User: The target is a phosphoesterase from the Microgenomates group, possibly a single domain of it. Where does this minibinder sit on it?

Target sequence: MKVLVISDTHGNINMIRHVLGFAKSQNMEAIFHCGDFSTAQDVSEVLRAGLPLYAITGNADEARYNDIWNLLTSNSATACAPDILEFTLDGKKIVMVHQPGKVREQIASGEYDAVFHGHLHLGARVEYYDQTLVVNPGALGNTTKPSFAVYDTVTNSAELIEIPL

Starting binder: MFFFFPDMKSSDLSKSQRKFLKIFLRRLAKVLREQGLTADAAFVESLLKKKDRSAEEFKALREAYKKLAPSGLAYAVAMSAYREYKSQ

Computed backbone of the complex, before any changes:
């Protein structure tokens, strides 16, 4: 399946809408959000796609944790955690975190097929550490270089897509 | 760790996820009972006694949990369970 991978949206609703339009045009089947929504509106906007959502919270969510958490947990098609989310999707073992330093052991272990993170707005990357895919989709808000990723569960690969300003 | 996977059943949970779930269910039942939601508390307590839970039971658990959202206690329960899990 094809998955939209976004992070660090920081209240940029127009950018969220832009990438959700792209996901719809490409018939994507799920969304990963690697944290730092910053507002409840970010969450509600992502949920309007009507796709399964896998999400974590980041540091910028702290001021609105209650509202953000309540929206994330109100939807039966949403899997979420406050710090580290581990799950299996289409036979791939995945871990999602906001800060990449928290999963150094998971990357080194070879236990996971893919690791998704955020936090580093200018640190967008698609890399392999041994057999483990590591993706930072980059930020959609609070950045001069907005980007997102498309993850393919069949090939365990991702494509980084920069959005022209 | 995780919260509320769609169509998840207990047999799909890792050892660490099962450990977290027990902590979460215990703390959730306590708060539900303190809030006077005794039927919901009894339901959550019944889940603690099970080895495996169905996808339908996880959906019902999510509905019971959501009743704490207006009071702000939903987040407090999740964070207290997470902090207890991390301390072990």
């Amino acid at each position: 399946m094809k998955v939209l991978v976004i992070s660090d949206t920081h209240g940029n609703i127009n950018m969220i809408r832009h990438v959700l339009g792209f996901a719809k045009s490409q018939n994507m089947e799920a969304i990963f959000h690697c944290g730092d929504f910053s507002t409840a509106q970010d969450v509600s906007e992502v949920l309007r796609a009507g796709l399964p959502l896998y999400a974590i919270t980041g540091n910028a969510d702290e001021a609105r944790y209650n509202d953000i958490w309540n929206l994330l947990t109100s939807n039966s098609a949403t899997a979420c955690a406050p710090d580290i989310l581990e799950f299996t999707l289409d036979g791939k073992k995945i871990v999602m975190v906001h800060q990449p330093g928290k999963v150094r052991e998971q990357i080194a272990s070879g236990e996971y097929d893919a690791v998704f993170h955020g936090h580093l707005h200018l640190g967008a990357r698609v890399e392999y550490y041994d057999q483990t895919l590591v993706v930072n989709p980059g930020a959609l808000g609070n950045t001069t270089k907005p980007s997102f990723a498309v993850y393919d569960t069949v090939t365990n690969s991702a494509e980084l897509i920069e959005i022209p300003l | 760790m995780f919260f509320f996977f769609p169509d998840m059943k207990s047999s799909d949970l890792s050892k660490s996820q099962r450990k977290f779930l027990k902590i979460f269910l215990r703390r959730l039942a306590k708060v539900l009972r303190e809030q006077g939601l005794t039927a919901d508390a009894a339901f959550v307590e019944s889940l603690l006694k099970k080895k495996d839970r169905s996808a339908e039971e996880f959906k019902a658990l999510r509905e019971a949990y959501k009743k704490l959202a207006p009071s702000g206690l939903a987040y407090a329960v999740a964070m207290s369970a997470y902090r207890e899990y991390k301390s072990q």

Reply: It covers the target's helix around Trp69, the loop that follows, and the strands running from Thr78 to Phe87. The structures and effects described here all come from modelling and have not been checked by experiment.

User: What does Phe4Asp do, in the loop after the binder's first strand?

Reply: It is predicted to diminish binding relative to the start. Phe4 rests against the target's Thr73, while the mutant has no reliable placement on the target. A charged side chain may be costly to bury there.

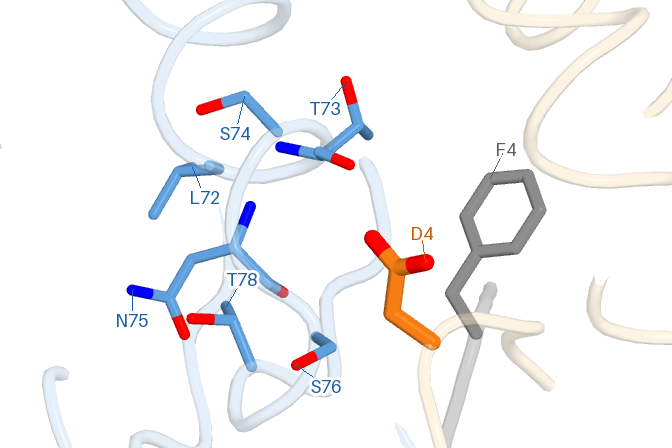
Phe4Asp near target Thr73 and Ser74, with the old side chain gray, the new one orange and target residues blue. Here and below, any dashes link polar atoms that lie close in one sampled model; only those that persist from model to model count as bonds in the text.

User: And Ala78Asn, in the binder's fourth helix?

Reply: Computed binding goes down. Ala78 lies against the target's Trp69, and with asparagine the complex cannot be modelled with confidence. A larger, polar group probably fits poorly against that ring.

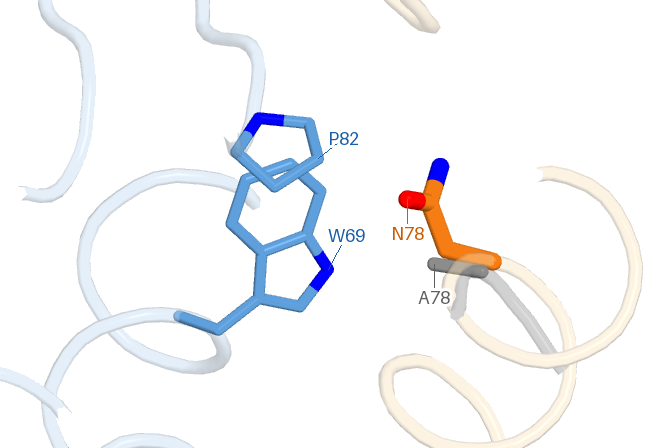
Ala78Asn with target Trp69 and Pro82.

User: What about Met1Arg, in the first strand?

Reply: This is predicted to diminish binding too. Met1 touches the target's Pro82 and forms a backbone hydrogen bond with its Glu86. The mutant's position is uncertain, so the cause is unclear, though arginine may replace the nonpolar contact poorly.

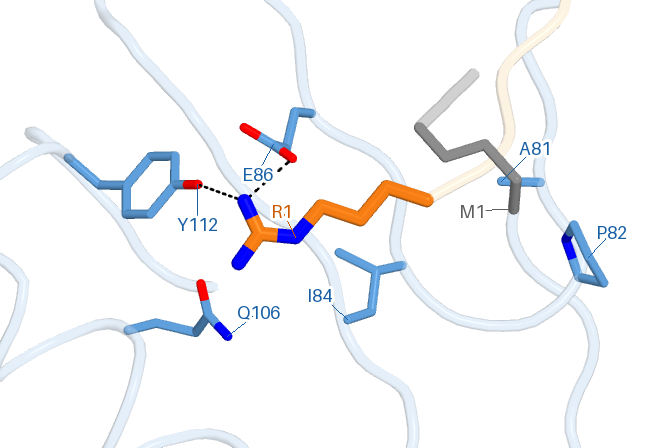
Met1Arg with target Pro82, Ile84 and Glu86.

User: How does Lys86Glu fare, near the end of the fourth helix?

Reply: Computed binding stays about level, so the start remains the running best. The binder's Lys86 has no consistent partner. Glutamate brings a like charge near the target's Asp83, apparently at little cost.

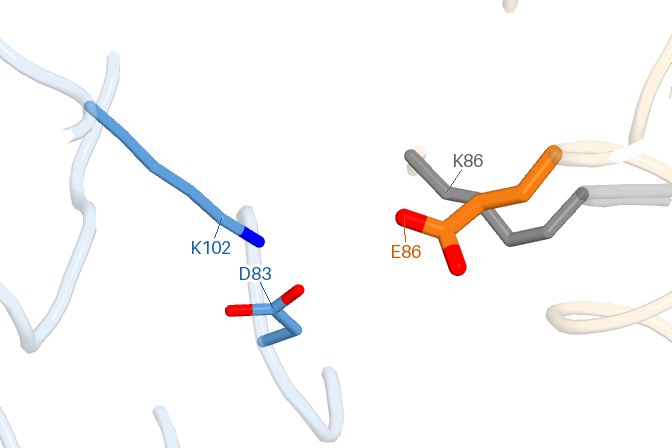
Lys86Glu with target Asp83 and Lys102.

User: And Gly72Pro, in the loop before that helix?

Reply: Little change in binding is predicted, and the mutation is not kept. Either residue only grazes the target's Asn66. The backbone hydrogen bond to target Asn70 shifts from binder Ala69 to Pro70, while binder Phe3 loses its contact with target Trp69 and its backbone bond to Cys80.

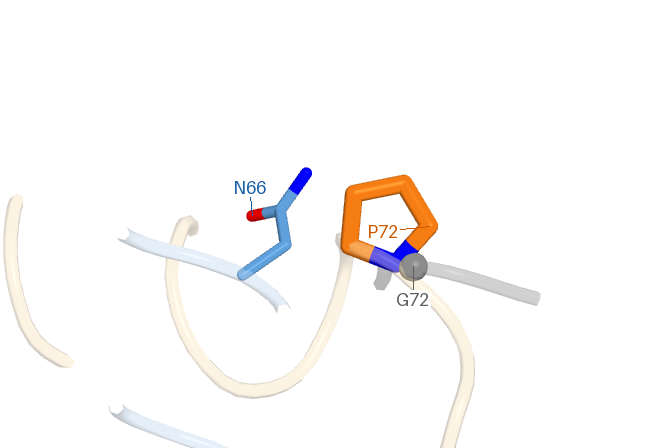
Gly72Pro beside target Asn66.

User: What happens with Ala74Trp, early in the fourth helix?

Reply: Computed binding goes down. Ala74 just brushes the target's Trp69 and Asn70, and the mutant finds no dependable binding position. There may be too little room for a bulky ring.

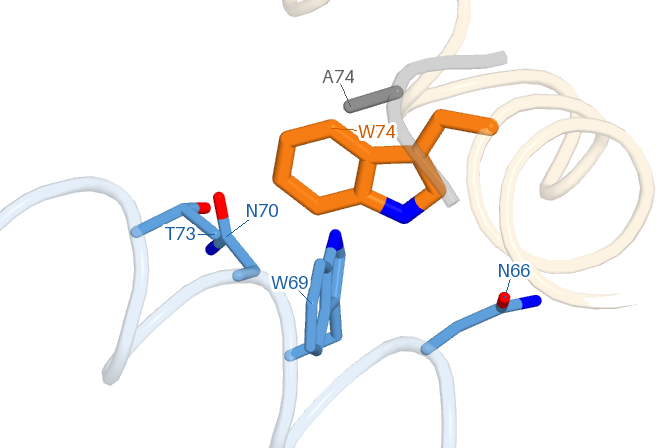
Ala74Trp with target Asn66, Trp69, Asn70 and Thr73.

User: What about Ser16Arg, in the first helix?

Reply: It is predicted to boost binding and becomes the running best. Serine has no lasting contact, whereas arginine forms salt bridges with the target's Glu86 and Glu111. Its length and positive charge seem well suited to this acidic patch. Elsewhere, binder Lys86 pairs with target Asp83, and binder Phe4 leaves target Thr73.

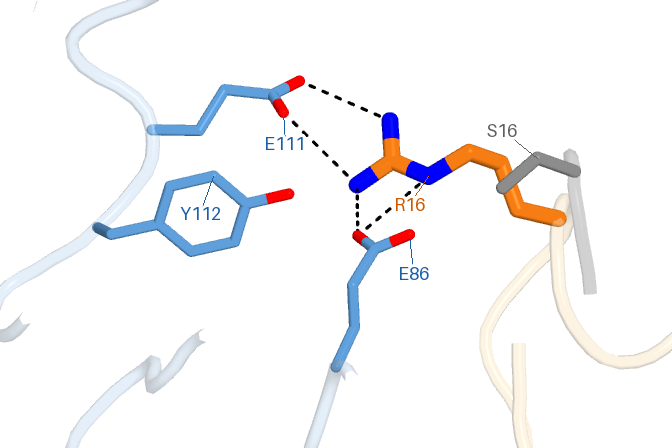
Ser16Arg with target Glu86, Glu111 and Tyr112.

User: And Arg16Lys at the same position?

Reply: Computed binding is essentially unchanged, so arginine stays. Lysine bridges the same target glutamates, which suggests that a long, positive side chain matters more than arginine's particular shape.

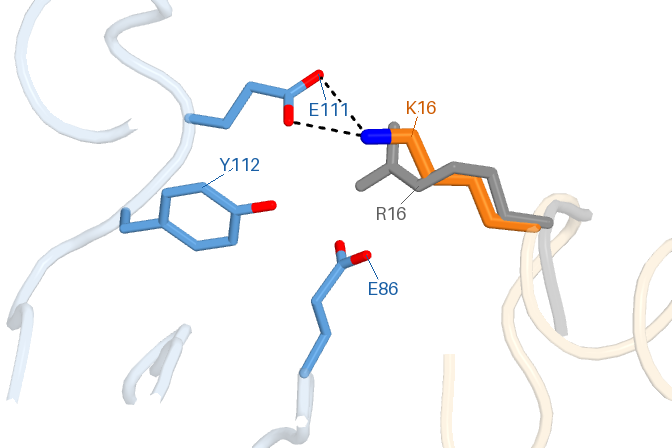
Arg16Lys with target Glu86, Glu111 and Tyr112.

User: What does Ala69His do, in the third helix?

Reply: Computed binding goes up, and His69 joins Arg16 in the running best. Like alanine, histidine touches the target's Asn70 and bonds to it through the backbone. It also reaches target Thr73 and Ser74 and hydrogen-bonds to Thr73. A polar ring plausibly suits these small polar residues, offering both surface contact and a bonding partner.

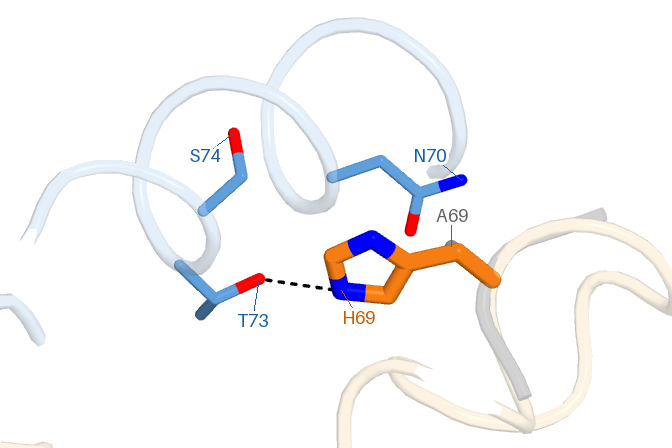
Ala69His with target Asn70, Thr73 and Ser74.

User: How about Pro6Asn in the early loop, together with Arg62Tyr in the third helix?

Reply: The pair is predicted to diminish binding. Asn6 keeps proline's contact with target Ala77 and adds contact and a backbone hydrogen bond with Ser76. Arg62 bonds to the target backbone at Thr73, Asn75 and Thr78; tyrosine lies against Thr73 and Ser76 and bonds along Thr73 to Ser76, giving up Thr78. Binder Phe5 also loses target Phe87, and binder Lys66 no longer rests on target Ser74. These losses may outweigh the gains, but neither mutation can be blamed alone.

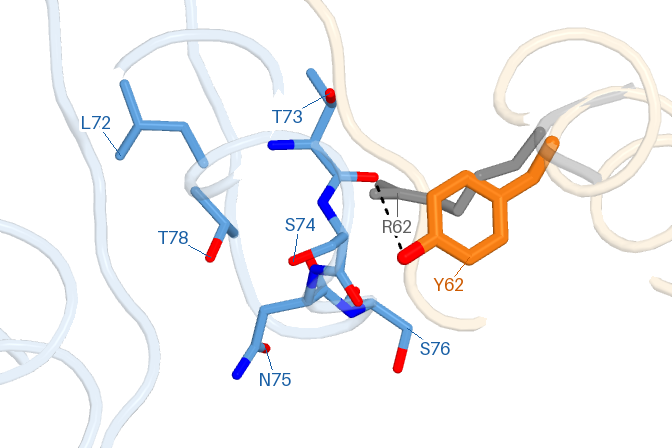
Arg62Tyr with target residues Leu72 to Ser76 and Thr78.

User: And Tyr82Trp, in the fourth helix?

Reply: Predicted binding holds roughly steady, and tyrosine is retained. Both rings touch and hydrogen-bond to the target's Asp83, so they seem to do the same job. Tryptophan also reaches target Ile84, and binder Lys86 no longer sits near the like charge of target Lys102, without a clear benefit.

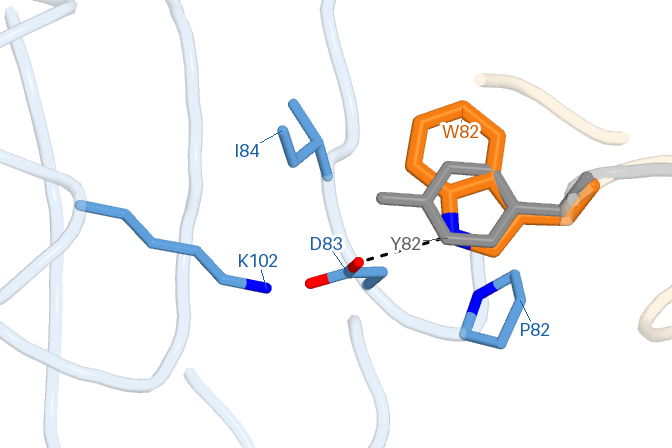
Tyr82Trp with target Pro82, Asp83, Ile84 and Lys102.

User: What about Arg16Phe, back in the first helix?

Reply: Computed binding goes down. Phenylalanine leans on the target's Glu86 but cannot replace arginine's salt bridges to Glu86 and Glu111 or its hydrogen bond to Tyr112. Binder Met1 also loses its backbone bond to target Glu86, and binder Phe3 its packing with target Trp69 and Cys80. Together with the serine and lysine results, this points to charge as the useful feature.

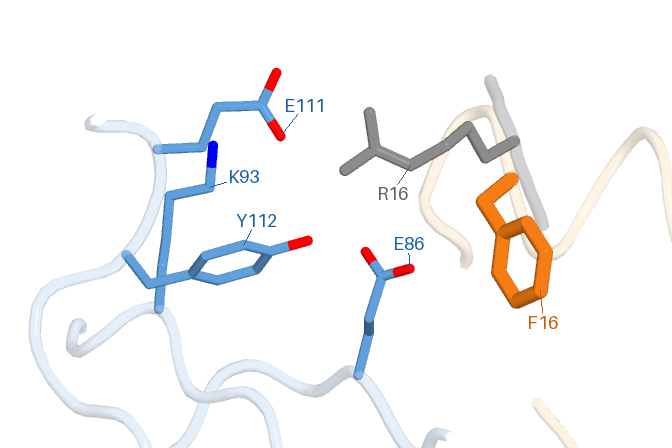
Arg16Phe with target Glu86, Glu111 and Tyr112.

User: What do Met1Val and Phe5Lys do together, in the first strand and the loop after it?

Reply: They are predicted to diminish binding. Val1 preserves the backbone pairing with target Glu86 and adds further hydrogen bonding to it. Phe5 sits against the target's Ala79, Leu85 and Phe87, but lysine retains only Ala79. Losing that hydrophobic packing is the likelier cause, although neither mutation is examined alone.

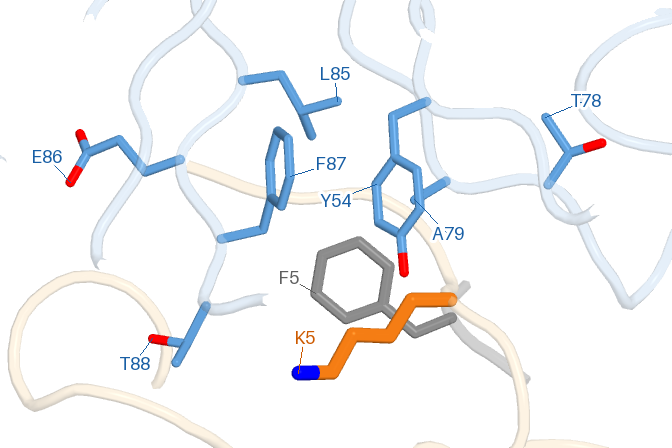
Phe5Lys with target Ala79, Leu85 and Phe87.

User: And Ser14Tyr, just before the first helix?

Reply: Computed binding goes down. Serine skims the target's Glu86, while tyrosine finds no stable partner. Binder Leu13 now meets that glutamate, but Met1 loses its backbone bond to it, and binder Phe3 loses both bonding and packing with target Cys80. The larger residue may disturb the neighboring strand pairing.

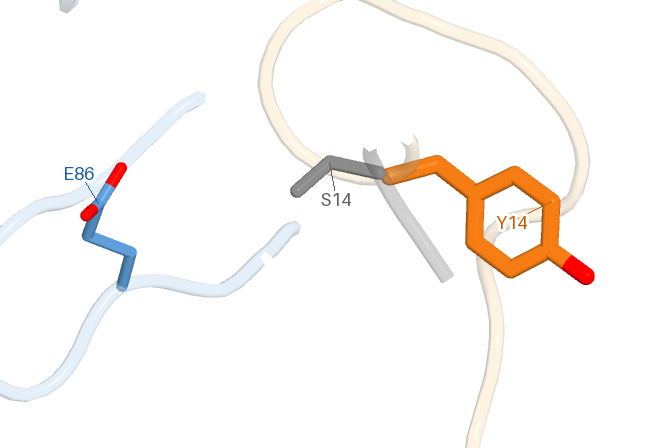
Ser14Tyr beside target Glu86.

User: What about Asp7Asn in the early loop, combined with Tyr75Leu in the fourth helix?

Reply: This mutant is predicted to boost binding greatly, and both mutations enter the running best. Neither residue at position 7 has a consistent target contact. Tyr75 touches the target's Tyr65 and Trp69, and leucine touches these plus Asn66. Binder Met79 now reaches target Tyr65, and binder Lys86 is no longer close to target Lys102. The compact leucine may let the helix settle better, but removing Asp7's charge could also contribute, so the credit belongs to the pair.

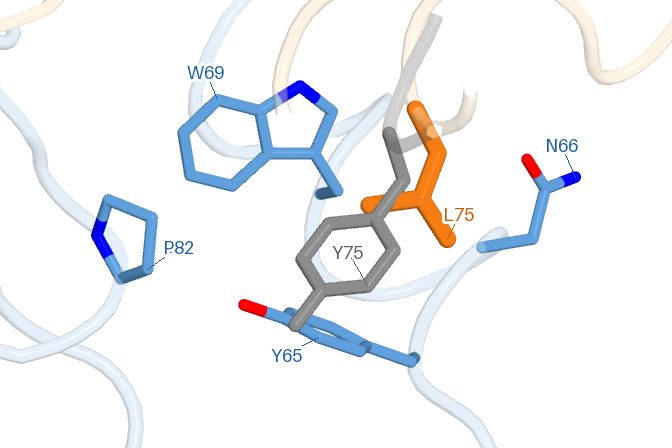
Tyr75Leu with target Tyr65, Asn66, Trp69 and Pro82.

User: How does Ala78Glu fare, in that same helix?

Reply: Computed binding goes down sharply. Alanine fits against the target's Trp69, whereas the mutant cannot be placed with confidence. As with asparagine, added size and polarity probably suit this spot badly, and these mutants cannot separate the two effects.

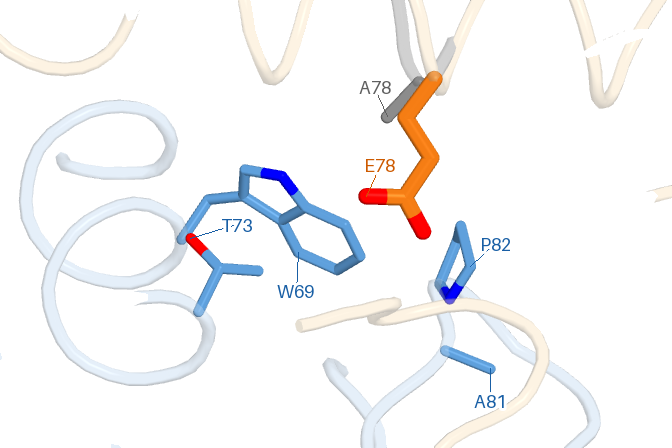
Ala78Glu, laid onto the earlier design's pose, with target Trp69, Thr73, Ala81 and Pro82.

User: And Phe2Arg, in the first strand?

Reply: It is predicted to diminish binding severely. Phe2 only lightly contacts the target's Cys80, Ala81 and Leu85, and arginine is similarly peripheral, grazing Cys80, Leu85 and Glu86. Binder Phe5 loses target Phe87, but the contacts do not explain so large an effect. Phe2 may help hold the binder's strand in shape.

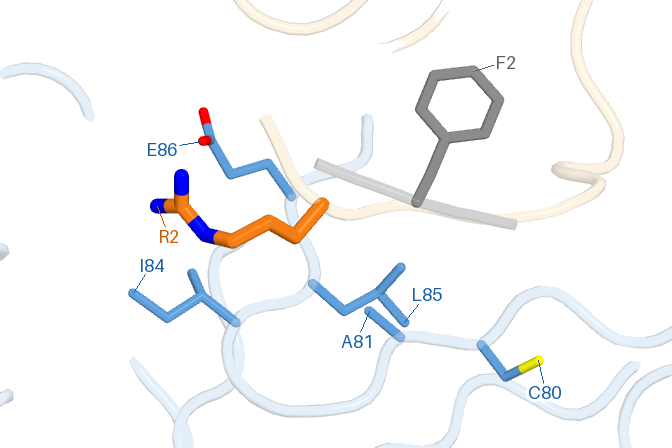
Phe2Arg with target Cys80, Ala81, Leu85 and Glu86.

User: What does Leu75Ala do, in the fourth helix?

Reply: Computed binding goes down. Alanine still touches the target's Tyr65, Asn66 and Trp69, but presumably fills the space less well. Binder Phe3 also loses target Trp69, and binder Lys86 is again near target Lys102. With tyrosine larger and alanine smaller, leucine may be about the size this spot favors.

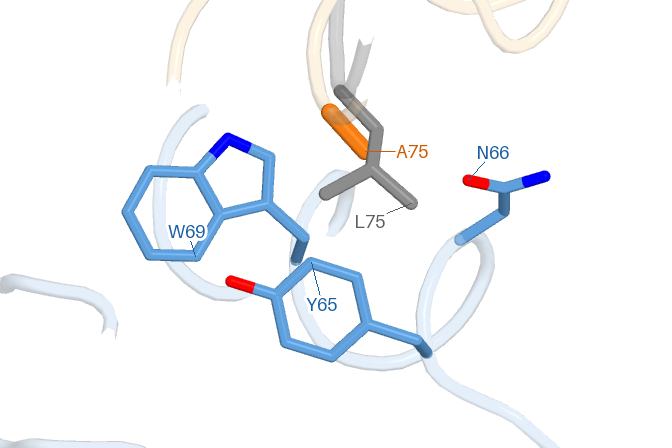
Leu75Ala with target Tyr65, Asn66 and Trp69.

User: Which design comes out best overall?

Reply: The one carrying Asp7Asn, Ser16Arg, Ala69His and Tyr75Leu. Its predicted binding is far stronger than the start's, and its interface is modelled with confidence.

Final binder: MFFFFPNMKSSDLSKRQRKFLKIFLRRLAKVLREQGLTADAAFVESLLKKKDRSAEEFKALREAYKKLHPSGLALAVAMSAYREYKSQ

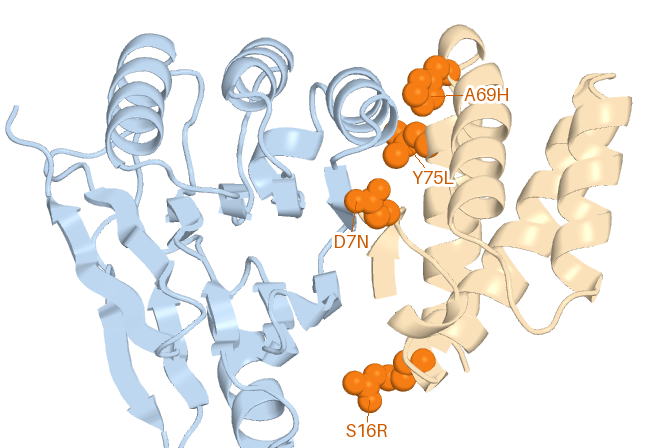
The whole final complex, with the target pale blue, the binder pale orange and the side chains that differ from the start as orange spheres.

User: So what does this target want from a binder?

Reply: The predictions favor close nonpolar packing around the target's Tyr65 and Trp69, supplied by binder Leu75, a small Ala78, Met79 and Phe3. They favor an intact first strand, with Phe2 retained and Phe3 bonded to the backbone of target Cys80, followed by a hydrophobic Phe5 against target Ala79, Leu85 and Phe87.

The polar parts of the site call for matching partners. Arginine or lysine at binder position 16 meets target Glu86 and Glu111, histidine at 69 bonds to target Thr73, and tyrosine or tryptophan at 82 meets target Asp83. Binder Arg62 and Lys66 bond to the target backbone around the end of its helix, though neither is changed on its own.

The predictions argue against larger polar residues at binder position 78, bulky rings at 14 or 74, and losing the positive charge at 16. They also disfavor putting charges into the binder's hydrophobic opening stretch, as at positions 1, 2 and 4, and probably 5.